The starting design is a 92-residue helical minibinder that sits against adenylate kinase from the Bacteroidota/Chlorobiota group, mainly through its third, fourth and fifth helices.

Target: MRLVLFGPPGAGKGTQAKRLAEQHGLVHLSTGDLFRAAIKAQTPLGQDADRYIRDGLLVPDSVTNGLVAEKLEEMDYDAFVLDGYPRTIPQAEWLMQHLADHDAPITAVVSLVVPEEDIVTRLSRRRTDSQTGAIYHLDFNPPPEDVPADRLVHRTDDHPDAIRTRLGEYHRETQPLEVFFRERSSFFEVDGTGALDDVQGRVADAIADTRGLSGI

Starting design: QNPYYLPSNDPLIVAIYNSPRAIEIFEKGLEILKNNEDFREFYRAFEKLYEFLKRTGKPDKEGLRQFLSQIKQIDPDAFDEFVDFLKALVAQ

The predicted pose of the binder on its target:
């Protein structure tokens, strides 16, 4: 199973990616984890990335794509979910060609869809510990009782108008990638609303429908 | 095109640049970056911005923009968490 996961801000995409990985025996591949691992190991690409980071420069696609390739080769192109990559059309084109060259095509691309009103509701109940930076959700991940209430802040950009602006930016940035993958892969829009376990079940059901070979 | 690039007039960057508490905000930002595995690789770059602030009395606005754009490129989840933390500090 080889997945790419898309999701808007506030949809819980990273949590869903980790849960999918745990449930299905996948390796969760986030770009942040790939950069950190390569820099720590001082690989040639990790050293290149570290130079760009130290110089305050954006990292070229050749370095990012190379880090992905190294990790995929290490795991023999088996069982993964990509989170936060690809994020540009050149990256997506490179990824699809690279996987085709290794007989390891993407199984599915999953895009979490959350209505604007549900994102607004979810973020409106988010709180940030002003001392530690910890993020809580009053319904799903409440602060421990020993966190004083006067440390919990409700950010101004969690208010409805700011959230709508952020969602508009996400959709403009992501739409070309969604078009690209709809034309080239099994692409699923999955309802990302509700409890994390319910969303996870919907993702599993969508993937199981690929080619009618669902775990029958 | 560069989907990671923050505008020079980003409201958070402007708010930090104009904050009378900028030194405190940067000090607490350094603590979070130092103590969290998801942020550790960004600590040294942010420390340089803090040193500039201490030396000059004003934040390096362009340097902060570049730093935040770089986090967004490398680890968008870390970006969201760190930005949320900074916004909480500014709102105090």

On helix 4, binder Q70, Q73 and I74 cover a largely nonpolar patch formed by target F35, I53, L58 and V59. Binder E41 and D75 form salt bridges with target R36, while helix 5 reaches target R155 and D157. All structures and effects on binding here are computed from a model's assessment of the interface, not measured.

The first mutant, K72→A/P76→T, retains the predicted affinity of the starting design, which remains the current lead. Binder position 72 loses its backbone hydrogen bond to target R87, but T76 hydrogen-bonds to that arginine where proline only packed. One bond may compensate for the other.

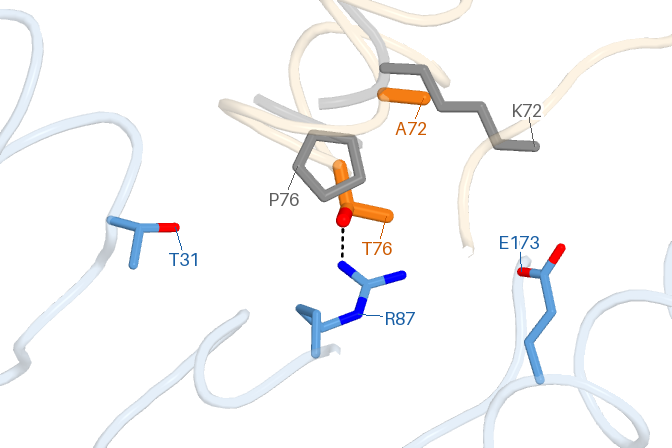
K72→A/P76→T near target T31, R87 and E173, with old side chains gray, new ones orange and target residues blue. These views use one predicted model apiece and draw its polar contacts as dashes; the text counts only contacts that most of the models share.

The N2→D/D75→P change seems to hurt predicted binding badly. Binder N2 only grazes target L58, whereas D75 rests on target G32 and pairs with R36. Losing that charge and constraining the loop with proline is the likelier cause, but the mutant cannot be placed reliably, so its contacts are unknown.

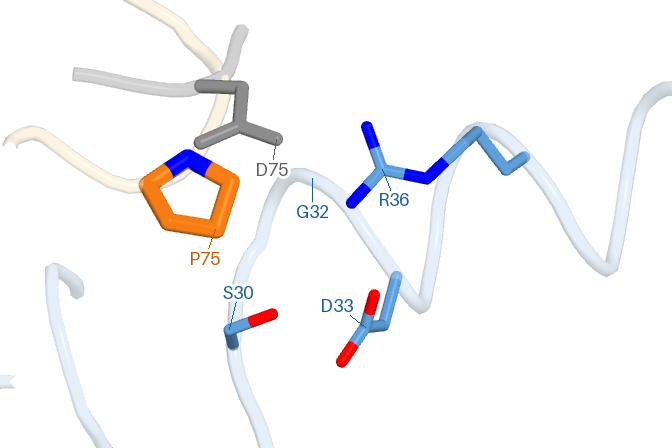
D75→P laid onto the earlier design's pose, near target G32, D33 and R36.

With D84→S/A88→D, the binder's hold is expected to tighten, and this mutant becomes the current lead. Binder S84 trades salt bridges with target R126 and R155 for a hydrogen bond to R155, and removes a negative charge beside target D157. Binder position 88 leaves target V153 to lie against R155 and hydrogen-bond with T156. Either reduced repulsion or the new bonds could explain the gain.

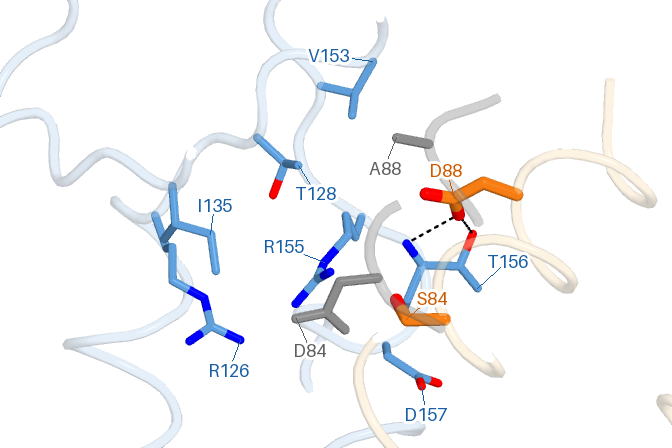
D84→S/A88→D among target R126, V153, R155, T156 and D157.

Due to Y5→A/I74→S, the modelled interaction is severely undermined. Binder A5 loses the tyrosine's contact with target L58. Binder S74 keeps the backbone bonds to target T31 and G32 and still touches F35, but no longer reaches I53 or V59. A small polar side chain probably covers this patch poorly, though either mutation may contribute.

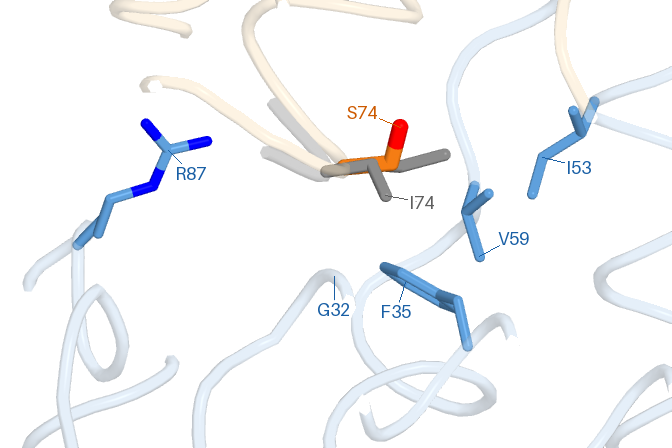
I74→S beside target G32, F35, I53 and V59.

Carrying S69→F, the binder forms a weaker predicted interaction than the current lead. The ring lies against target L58, which serine only brushes, while binder Q73 loses its own contact with L58. The added bulk may displace a more useful neighbor.

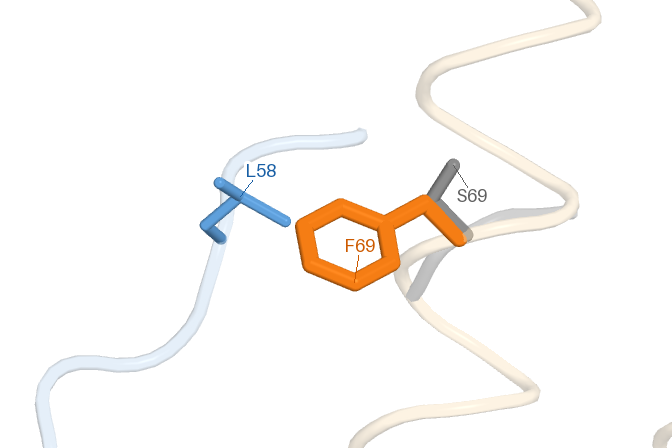
S69→F beside target L58.

With Y5→F/D38→E included, the binder is predicted to track the current lead closely, so neither mutation is kept. Binder F5 still rests on target L58, suggesting that the hydroxyl is dispensable. Binder position 38 keeps its hydrogen bond to target R36, made through the backbone with either acid.

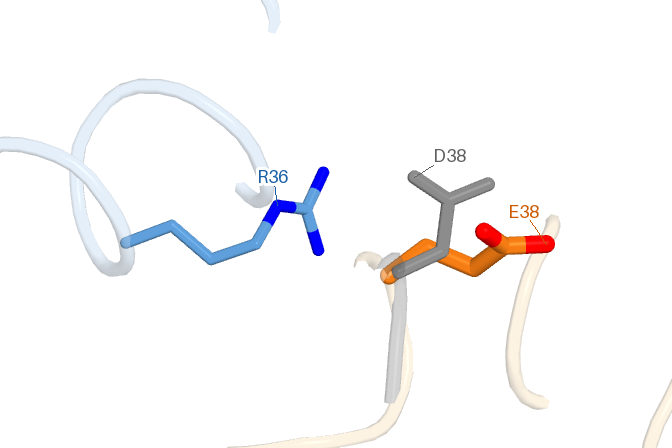
D38→E beside target R36.

For E41→I, predicted affinity is greatly improved, and this mutant becomes the current lead. The glutamate touches target R36, I39 and I53 and forms a salt bridge with R36; isoleucine keeps only the packing against R36 and I39. No new contact explains the gain. A plausible reading is that a hydrocarbon suits target I39 and the aliphatic stem of R36, while sparing the cost of partly burying a charge.

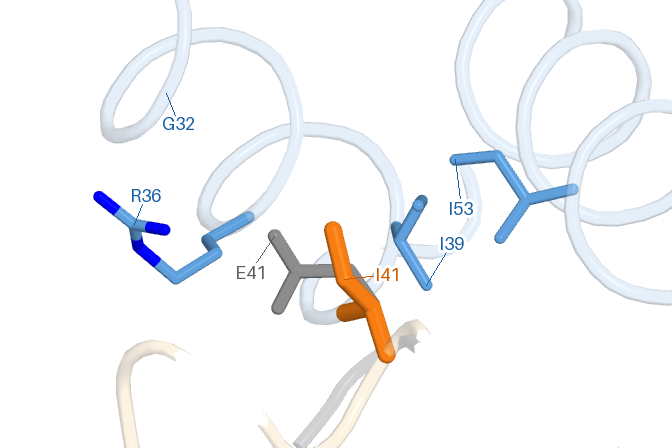
E41→I among target G32, R36, I39 and I53.

The P59→F/Q66→A change seems to do little to predicted binding and is set aside. Binder position 59 makes no consistent target contact with either side chain. Binder Q66 only skims target G56 and L57, and alanine still skims G56, so there is apparently little to lose.

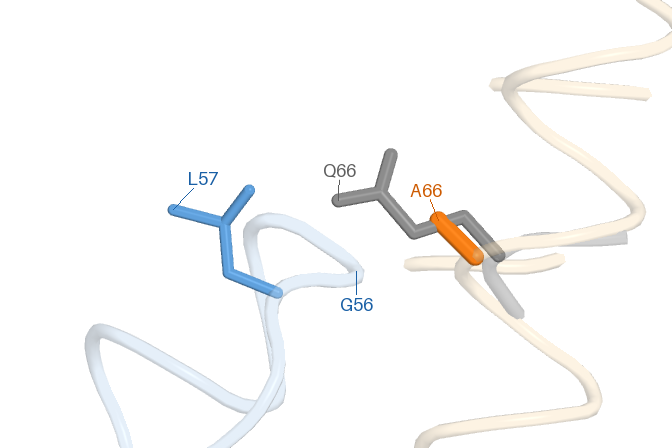
Q66→A near target G56 and L57.

With K72→R present, the binder's grip is expected to stay about the same, and lysine is kept. Both side chains pair with target E173, and the backbone bond to target R87 persists. Arginine adds a salt bridge to target E169 but brings its charge close to R87, which may cancel the benefit.

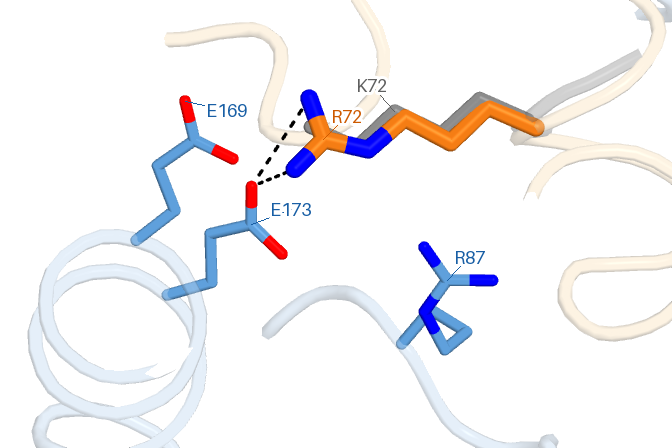
K72→R with target R87, E169 and E173.

Under Y4→R/K87→L, the computed strength of the interaction is essentially undisturbed, and the current lead stands. Binder position 4 gives up target R87, T88 and Q91 for L58. Binder position 87 exchanges its salt bridge with target D157 for packing against H159 and A162 and a backbone bond to H159. Binder D80 also loses a salt bridge to target R166, so gains and losses appear to balance.

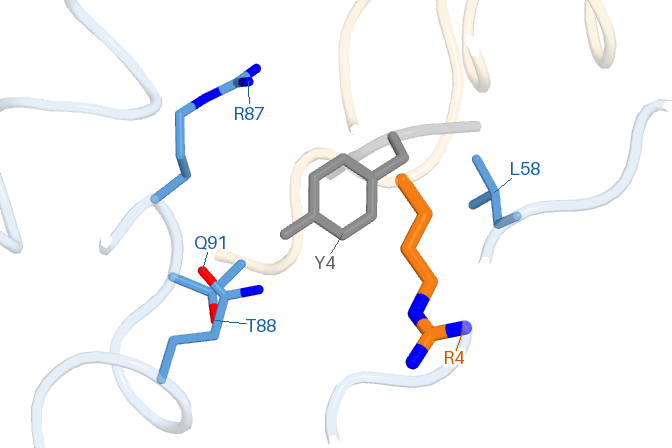
Y4→R with target L58, R87, T88 and Q91.

Carrying R44→P/Q70→L, the binder forms a stronger predicted interaction and becomes the current lead. Binder position 44 leans on target R54 before and after. Binder L70 gives up glutamine's hydrogen bonds to the backbone of target Y52, I53 and L57, keeps the packing against I53 and G56, and adds L58. Nonpolar coverage may be worth more here than those bonds, although the proline's share cannot be separated.

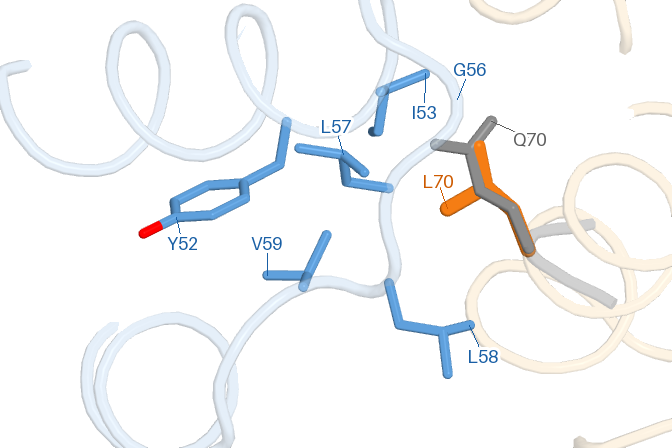
Q70→L against target Y52, I53, G56, L57 and L58.

With L70→I included, the binder is expected to stay level with the current lead, which keeps leucine. Isoleucine covers target I53, G56 and L58 as before and adds L57, while binder I74 loses contact with target V59. The site appears to tolerate either branching pattern.

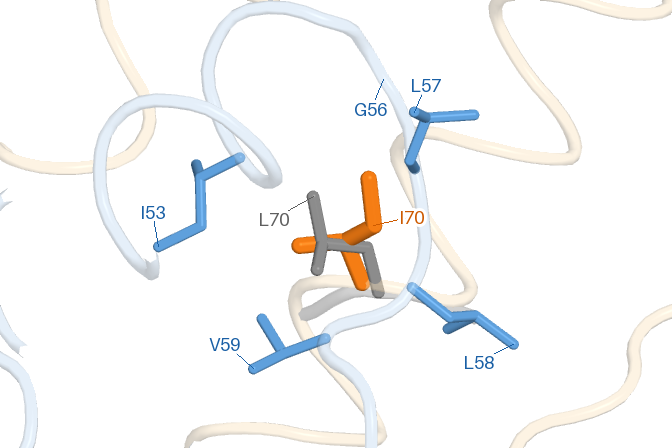
L70→I against target I53, G56, L57, L58 and V59.

For I74→V/S84→A, predicted affinity is retained, and the current lead is unchanged. Binder V74 loses target V59 but keeps F35, I53 and both backbone bonds. Serine at this position also loses target I53, which suggests that this contact matters. Binder A84 touches target R155 as well as D157, and the hydroxyl of S84 seems unnecessary.

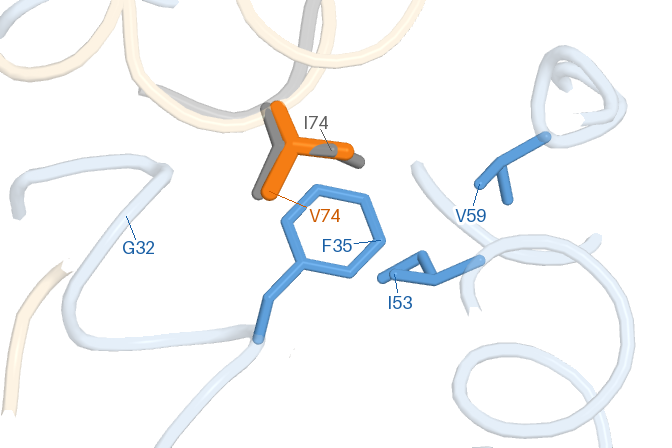
I74→V beside target G32, F35, I53 and V59.

The L70→F/Q73→N change seems to hurt predicted binding severely. Binder F70 touches target L57 in place of L58, and the shorter N73 keeps its bond to the backbone of target V59 but stops packing against that residue. The backbone bond between binder I74 and target G32 also disappears, as does the salt bridge between binder D80 and target R166. The rigid ring, the shorter amide or both may unseat helix 4.

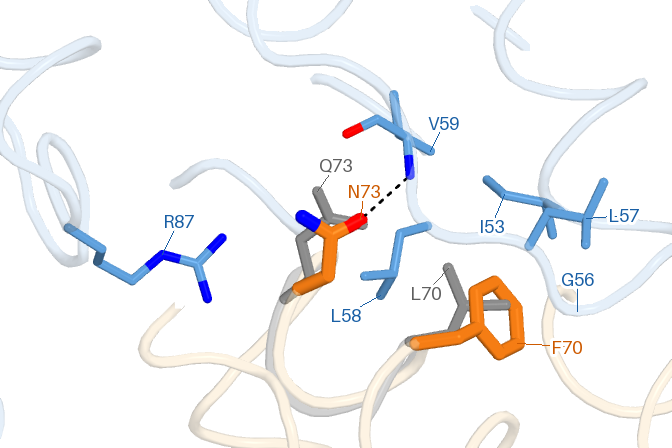
L70→F/Q73→N among target I53, G56, L57, L58, V59 and R87.

With L70→M present, the binder's hold is predicted to stay much the same, and leucine again remains. Methionine keeps target I53 and G56 and exchanges L58 for L57. Phenylalanine makes the same exchange, so that shift alone is unlikely to explain the previous mutant's decline.

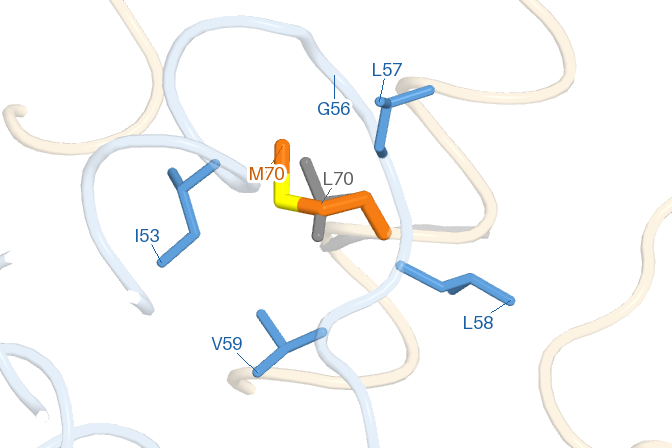
L70→M against target I53, G56, L57 and L58.

The best design overall carries E41→I/R44→P/Q70→L/D84→S/A88→D. Its interface is modelled with confidence, and its predicted binding is far better than that of the starting design.

Final design: QNPYYLPSNDPLIVAIYNSPRAIEIFEKGLEILKNNEDFRIFYPAFEKLYEFLKRTGKPDKEGLRQFLSLIKQIDPDAFDEFVSFLKDLVAQ

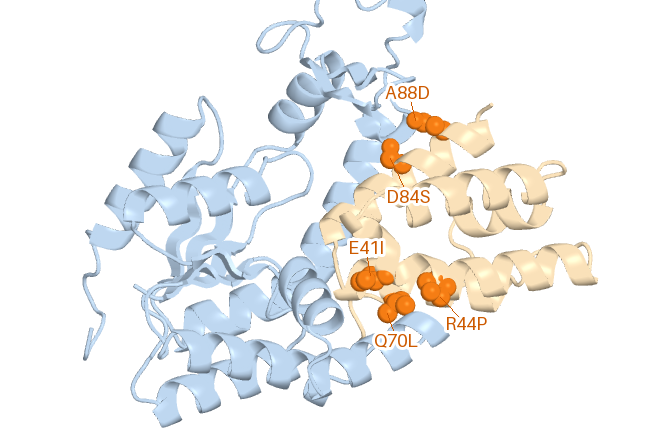
The final complex, with the target pale blue, the binder pale orange and side chains that differ from the start as orange spheres.

Against this target, the predictions favor a nonpolar center on helix 4, covering target F35, I53, L58 and V59. Binder position 70 accepts leucine, isoleucine or methionine, and position 74 isoleucine or valine, with its backbone bonded to target T31 and G32. Binder Q73 is best kept against target V59, and D75 paired with target R36. The clearest single preference is isoleucine over glutamate at binder position 41, beside target R36 and I39. On helix 5, the favored combination is a small neutral residue at 84, near target D157, and aspartate at 88, bonded to target T156.

The predictions disfavor phenylalanine at binder position 69. They also argue against N2→D/D75→P, Y5→A/I74→S and L70→F/Q73→N, although blame within each pair is unresolved. The substitutions tried at binder positions 4, 38, 59, 66, 72, 76 and 87 make little predicted difference in the combinations tested.